Student: The target is a protein-tyrosine-phosphatase from Flavobacteriales.

Target sequence: MTTPSYKILTVCLGNICRSPIAHGLVEHHANSMGITVEVDSAGTIGAHSGNAPDSRSIEIMARHGIDISNQKSRKFKLDDFGYYDLILVMDRSNYEDVVSLARDEDEVSRVKMVISDQDVPDPYYGEADGFKLVYDMLNREIPVWLGGLGR

Starting minibinder: DVFEILEREAGFEPFSDDQFEYMVRSLANRVRYLPGRRALERTAEELLRRFGSRMTRRQRRRLRRYFRRAAR

Co-folded model of the target and the binder:
Amino acid sequence: MTTPSYKILTVCLGNICRSPIAHGLVEHHANSMGITVEVDSAGTIGAHSGNAPDSRSIEIMARHGIDISNQKSRKFKLDDFGYYDLILVMDRSNYEDVVSLARDEDEVSRVKMVISDQDVPDPYYGEADGFKLVYDMLNREIPVWLGGLGR
Amino acid sequence: DVFEILEREAGFEPFSDDQFEYMVRSLANRVRYLPGRRALERTAEELLRRFGSRMTRRQRRRLRRYFRRAAR
């Protein structure tokens, strides 16, 4: 049994729309690339804690052969700073929320926008194609993050 | 549709603080990148008009402030 070599947390507002897609894509691409990672996801608020991902997130991922339906949402916690090597946030507001909880510069340094200088839009109150847009953005960027690991 | 989702979520109960916070932040984040400042103000006014009776006074004040700042 090998120990996971890198630990990634994906974070959005509610942990039902964006970070579950990112979570599933990290698992999917890491497996395809032969990279060992441990991944989880969380939200900056607990409004949806304990829920499965949004059915629209489950649907877009299932369309691409990825099952995320067993994930459960949870709130980001301080212990996550000590556990995860990389905390990928979906937008600037998520970034600000997470770093506001950081206790030192090491913890701040673990927090990165998944897309440098661009938000992944929150699709919850948007049109149906917003989930496809989120999927496309994250599917483009996550392999790049994974390709940069273990160098 | 925003208002259809909110009607299903709100039911006949006042918004909890967590539900309110999620709504405000999700809507403000989304709208920040699409319409101009007047669209944000209209969204906040329409929310107050349709759902204000399900909000506390503090929530209504926070809604007005949040969308005003998010327009920047």
């Amino acid at each position: 049994m090998t120990t996971p070599s890198y630990k990634i947390l994906t974070v959005c507002l509610g942990n039902i729309c964006r970070s579950p897609i990112a979570h599933g894509l990290v698992e999917h691409h890491a497996n395809s690339m032969g990279i060992t990672v441990e991944v989880d996801s969380a939200g900056t608020i607990g409004a949806h804690s304990g829920n499965a991902p949004d059915s629209r997130s489950i649907e877009i991922m299932a369309r691409h052969g990825i099952d995320i339906s067993n994930q459960k949402s949870r709130k980001f916690k301080l212990d996550d700073f000590g556990y995860y090597d990389l905390i990928l946030v979906m937008d600037r507001s998520n970034y600000e929320d997470v770093v506001s909880l950081a206790r030192d510069e090491d913890e701040v340094s673990r927090v990165k926008m998944v897309i440098s200088d661009q938000d992944v839009p929150d699709p919850y109150y948007g049109e149906a194609d917003g989930f496809k847009l989120v999927y496309d953005m994250l599917n483009r960027e996550i392999p790049v993050w994974l390709g940069g690991l273990g160098r | 549709d925003v208002f259809e989702i909110l009607e299903r979520e709100a039911g006949f109960e006042p918004f909890s603080d967590d539900q309110f916070e999620y709504m405000v932040r999700s809507l403000a984040n989304r709208v920040r990148y699409l319409p101009g400042r007047r669209a944000l103000e209209r969204t906040a006014e329409e929310l107050l008009r349709r759902f204000g009776s399900r909000m506390t006074r503090r929530q209504r004040r926070r809604l007005r402030r949040y969308f005003r700042r998010a327009a920047r």

Tutor: Every structure and outcome here is a computed prediction, presumably a reasonable guess, but not a measurement.

Student: What happens when the binder takes Leu6 to Lys, Ser26 to Gln and Tyr33 to Trp?

Tutor: It ranks far worse, so the start remains our baseline. Originally, Leu6 and Ser26 touch the target's Tyr125, while Ser26 and Tyr33 hydrogen-bond to its Asp122 and Asp119, respectively. The variant cannot be placed reliably. Glutamine may be too long for serine's spot, but any of the substitutions could be responsible.

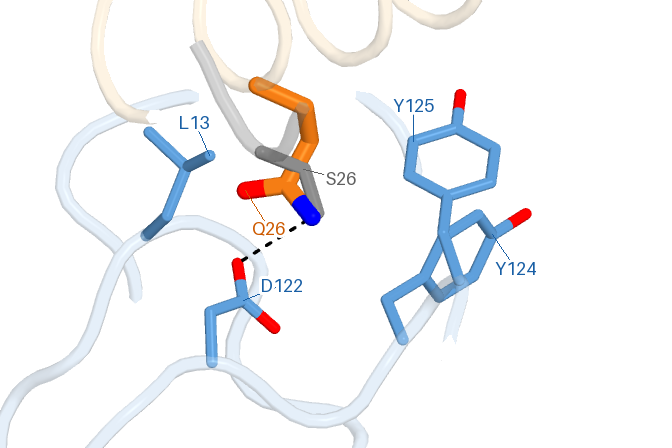
Ser26 to Gln, with the old side chain gray, the new one orange, and target residues Leu13, Asp122, Tyr124 and Tyr125 blue. Dashes in these pictures mark polar contacts in a single prediction; the description keeps to bonds found in a majority of the models.

Student: What about Ser16 to Asp with Arg62 to Gln?

Tutor: That is expected to help, and it becomes the baseline. Neither position, in a loop and helix 4 respectively, holds a lasting contact before or after, so the effect seems indirect. Elsewhere, binder Gln19 gains a hydrogen bond to the backbone of target Ala47, and binder Arg32 and Arg69 form salt bridges with target Asp119 and Glu96. Some contact with target Tyr124 and Tyr125 is lost.

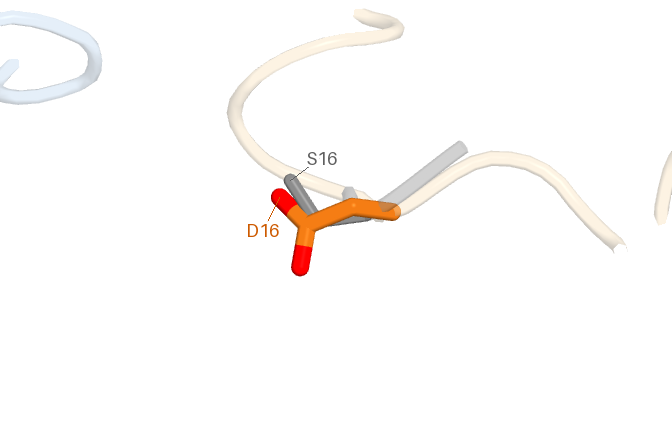
Ser16 to Asp, with no target residue near enough to draw.

Student: And Asp18 to Ile with Tyr22 to Met?

Tutor: The pair ranks worse and is dropped. Both sit in helix 2. Isoleucine touches target Ala47 as aspartate does. Methionine keeps the target's Leu13, Gly14 and His48 but misses its Ile45 and Tyr124, suggesting that a thin, flexible chain covers this patch less well than a ring.

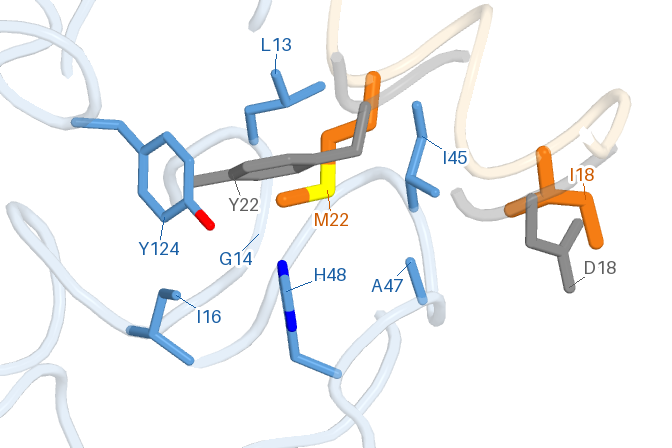
Tyr22 to Met and Asp18 to Ile, near target Leu13, Ile45, Ala47, His48 and Tyr124.

Student: How do Arg25 to Gln and Asn29 to Ser fare?

Tutor: This design is predicted to bind more tightly, and both substitutions stay. In helix 2, Gln25 still rests against target Leu13 but gives up arginine's hydrogen bond to Ser93 and salt bridge with Asp97. Ser29 only grazes target Asp122, which asparagine leans on. These thinner contacts don't explain the gain.

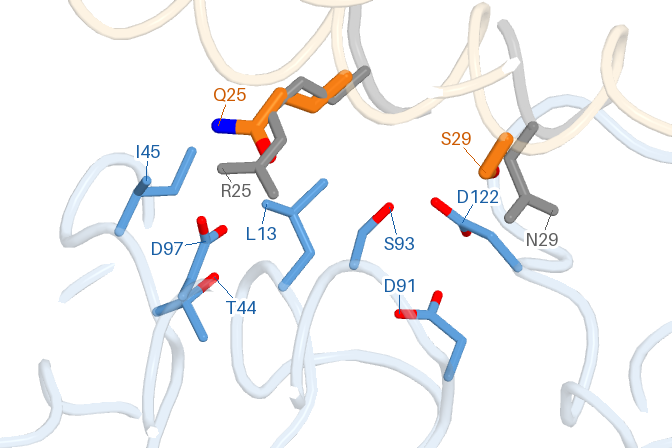
Arg25 to Gln and Asn29 to Ser, near target Leu13, Asp91, Ser93, Asp97 and Asp122.

Student: Suppose the step is Ile5 to Leu with Arg69 to Ala.

Tutor: It is expected to hurt badly, so the baseline stands. Either side chain at position 5, in helix 1, touches target Tyr125. Alanine, however, erases the salt bridge from helix 4 to target Asp97. That is the likelier cause, though the pairing leaves it unproven.

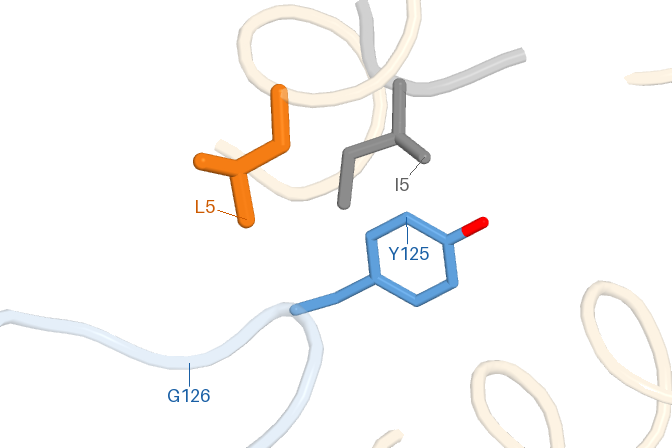
Ile5 to Leu, beside target Tyr125 and Gly126.

Student: What comes of Tyr22 to Ile and Met23 to Leu?

Tutor: They rank much worse and are discarded. In the baseline, Tyr22 spans the target's Leu13, Gly14, Ile45, His48 and Tyr124, and Met23 lies against its Tyr125. The variant has no trustworthy bound arrangement to inspect, but short, branched isoleucine plausibly cannot match the ring's reach.

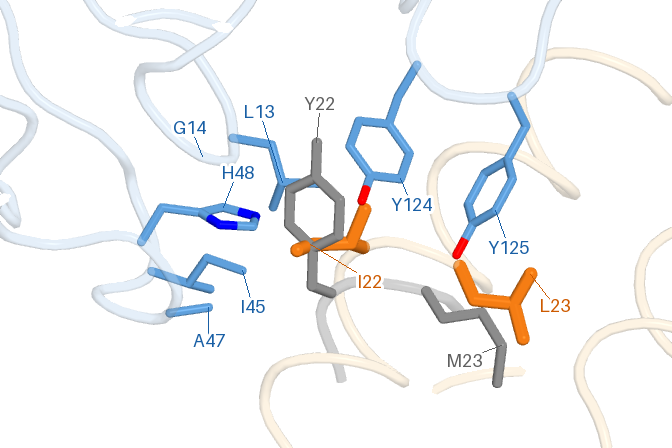
Tyr22 to Ile and Met23 to Leu, near target Leu13, His48, Tyr124 and Tyr125.

Student: And Ser26 to Ala with Arg69 to Gln?

Tutor: Binding is predicted to be far weaker, and neither is kept. Alanine lacks the hydroxyl that bonds to target Asp122, and glutamine lacks the charge that pairs with target Asp97. Either loss could matter, and where this variant sits is uncertain.

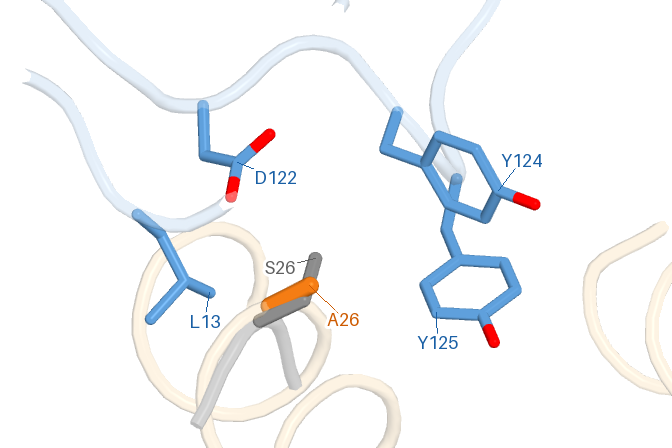
Ser26 to Ala, among target Leu13, Asp122, Tyr124 and Tyr125.

Student: What do Arg30 to Leu, Leu34 to Glu and Pro35 to Gly do?

Tutor: Together they rank better, giving a new baseline. All are in helix 2. Leu30 touches target Gly126 as well as Tyr125, whose ring may suit a nonpolar neighbor. Positions 34 and 35 stay off the target, though removing proline could let the helix settle differently. Binder Ser29 gains a hydrogen bond to the backbone of target Asp122, and binder Tyr33 trades its bond to target Asp119 for packing against Pro121 and Leu133. The binder's Arg32 salt bridge also goes. No single substitution can take the credit.

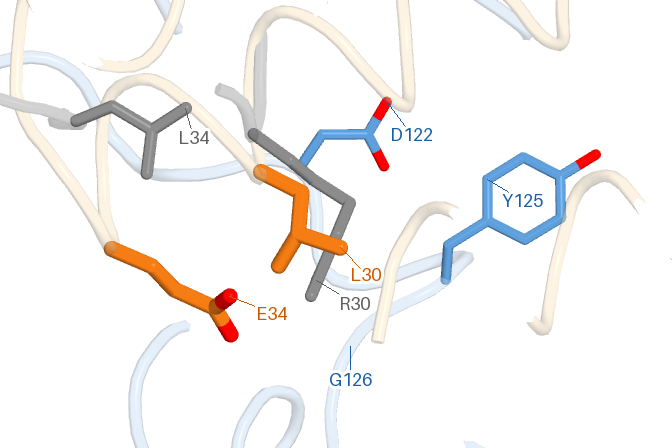
Arg30 to Leu and Leu34 to Glu, with target Asp122, Tyr125 and Gly126.

Student: Then Leu30 to Val with Arg69 to Asp?

Tutor: That ranks far worse, leaving the baseline unchanged. The shorter valine keeps target Tyr125 but loses Gly126. Arg69 by now touches target Ser93 and forms salt bridges with Glu96 and Asp97. Aspartate does none of this, and those acids probably repel it.

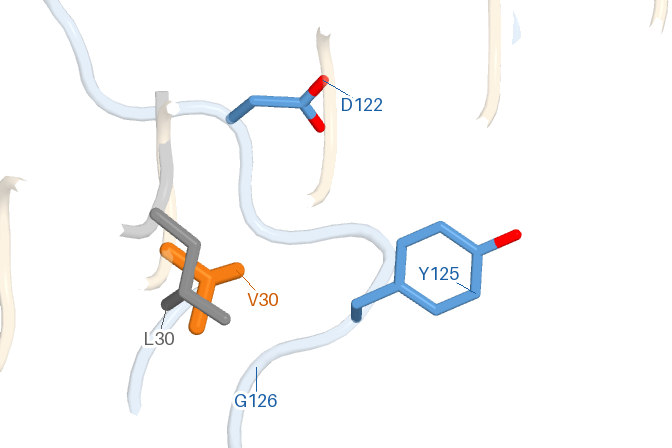
Leu30 to Val, near target Asp122, Tyr125 and Gly126.

Student: How about Pro14 to Tyr and Gln19 to Met?

Tutor: They are expected to help, and both carry forward. In helix 2, Met19 replaces the hydrogen bond to target Ala47's backbone with packing against Ala47 and His48. The binder's Asp18 and Tyr22 also pick up contacts on that target loop, so a snugger nonpolar fit may be the reason. Loop position 14 has no stable contact either way, but could act indirectly.

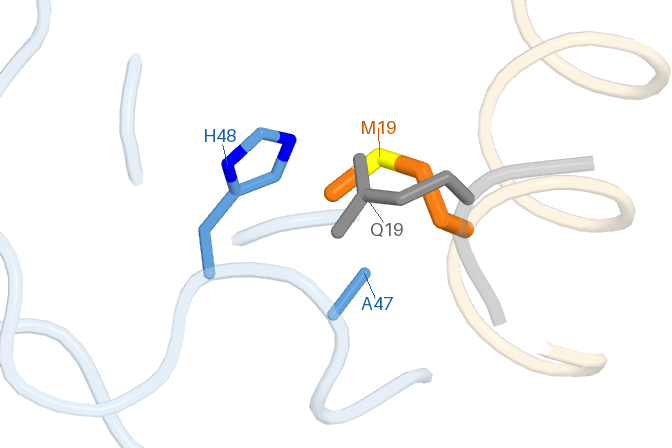
Gln19 to Met, beside target Ala47 and His48.

Student: What follows from Arg69 to Ser and Arg72 to Lys?

Tutor: The variant is predicted to bind much more weakly and is set aside. Position 69 loses its salt bridges with target Glu96 and Asp97, position 72 at the binder's tail loses its own with Glu96, and the binder moves on the target. Lysine keeps the positive charge, but that appears insufficient, at least without Arg69.

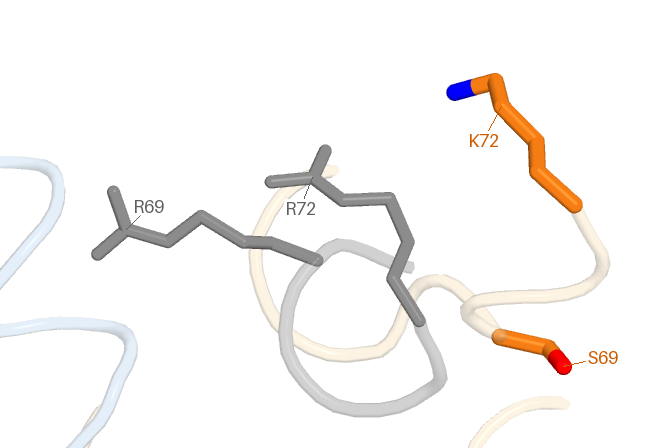
Arg69 to Ser and Arg72 to Lys, with the old binder overlaid on the new pose and no target residue near enough to draw.

Student: And Asp18 to Leu, Tyr22 to Val and Gln25 to Met?

Tutor: This step ranks far worse, so the baseline holds. There, Asp18 meets target Ile45 and Ala47, Gln25 meets target Leu13, and Tyr22 lies between them. No dependable placement emerges for the variant. Shrinking the ring to valine is a reasonable suspect, given the earlier replacements.

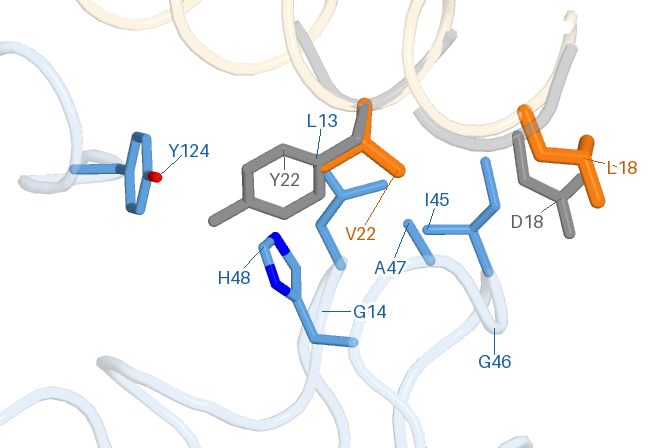
Tyr22 to Val and Asp18 to Leu, overlaid on the earlier pose near target Leu13, Ile45, Ala47, His48 and Tyr124.

Student: What about Tyr22 to Trp with Met23 to Tyr?

Tutor: They are expected to hurt greatly, and neither stays. Tryptophan loses target Gly14 but adds Ile45, Tyr125 and a hydrogen bond to His48, while Tyr23 keeps methionine's contact with target Tyr125. The contacts don't account for the drop. Perhaps the bulkier pair fits with strain.

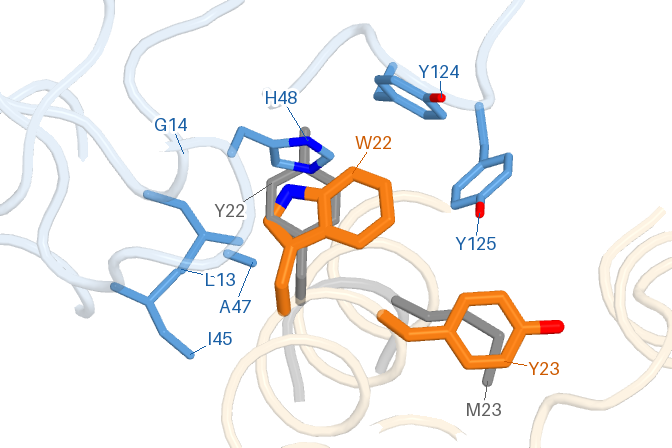
Tyr22 to Trp and Met23 to Tyr, near target Gly14, Ile45, His48, Tyr124 and Tyr125.

Student: How do Met23 to Leu, Leu27 to Val and Ala70 to Leu compare?

Tutor: They rank worse and are left out. Positions 23 and 27 in helix 2 still reach target Tyr125, and Leu70 in helix 4 merely brushes target Ser93. However, the binder's Asp18, Ser29 and Tyr33 lose their respective links to target Ile45, Asp122 and Leu133, hinting that helix 2 sits less well.

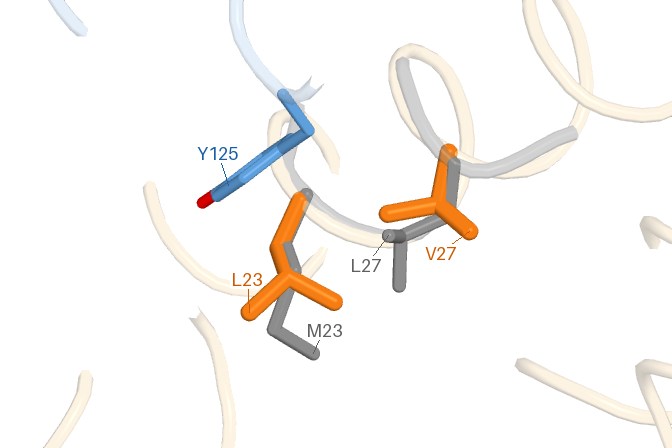
Met23 to Leu and Leu27 to Val, beside target Tyr125.

Student: And Asp18 to Leu, Leu27 to Val and Arg69 to His?

Tutor: Weaker binding is predicted, so the baseline stays. Positions 18 and 27 keep their partners, though binder Leu30 loses target Tyr125. Histidine, shorter than arginine and mostly neutral, offers a hydrogen bond to target Glu96 in place of the salt bridges, which may only partly make up for them.

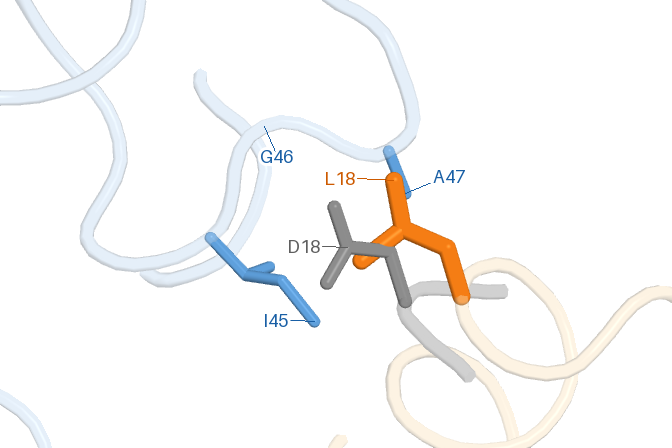
Asp18 to Leu, near target Ile45, Gly46 and Ala47.

Student: What happens with Ile5 to Val and Glu21 to Leu?

Tutor: The design ranks about the same, and the baseline is retained. Valine still touches target Tyr125, while Leu21 in helix 2 only skims target Ile45, which glutamate rests against. Both positions seem to tolerate some change.

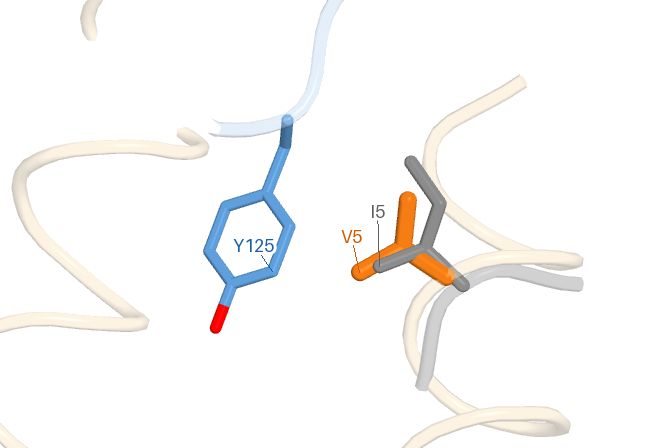
Ile5 to Val, beside target Tyr125.

Student: Which design is best overall?

Tutor: The one combining Pro14 to Tyr, Ser16 to Asp, Gln19 to Met, Arg25 to Gln, Asn29 to Ser, Arg30 to Leu, Leu34 to Glu, Pro35 to Gly and Arg62 to Gln. It ranks far better than the start, and its interface is predicted with confidence.

Final sequence: DVFEILEREAGFEYFDDDMFEYMVQSLASLVRYEGGRRALERTAEELLRRFGSRMTRRQRRQLRRYFRRAAR

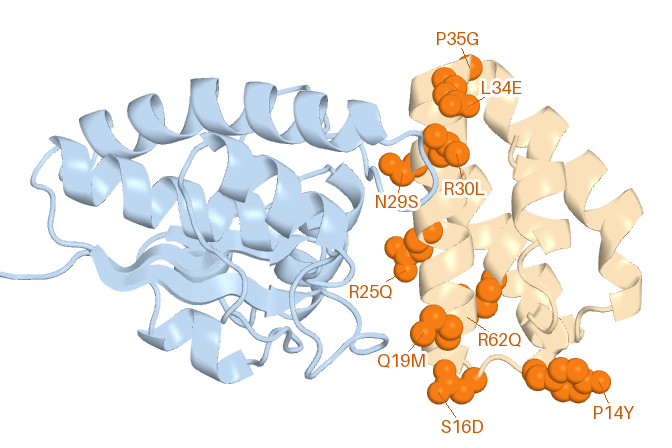
The final complex, with the target pale blue, the binder pale orange, and side chains that differ from the start as orange spheres.

Student: So what does this target want from a binder?

Tutor: The predictions favor an interface carried by helix 2, although grouped substitutions make each residue's role an inference. Tyrosine suits position 22, against the target's Leu13, Gly14, Ala47, His48 and Tyr124, with methionine at 19 alongside. Nonpolar Met23, Leu27 and Leu30 gather around target Tyr125. Small hydroxyl side chains at 26 and 29 bond to target Asp122, and Tyr33 covers target Pro121 and Leu133. Beyond that helix, arginine is favored at 69, facing target Glu96 and Asp97, with support from binder Arg72.

The predictions disfavor every combination that replaces the binder's Tyr22, Ser26 or Arg69, as well as those that alter Met23 or shorten Leu27 or Leu30 to valine. Extra bulk is no guarantee of a better rank: the favored designs pair close packing around the target's tyrosines with positive charge at its acidic helix.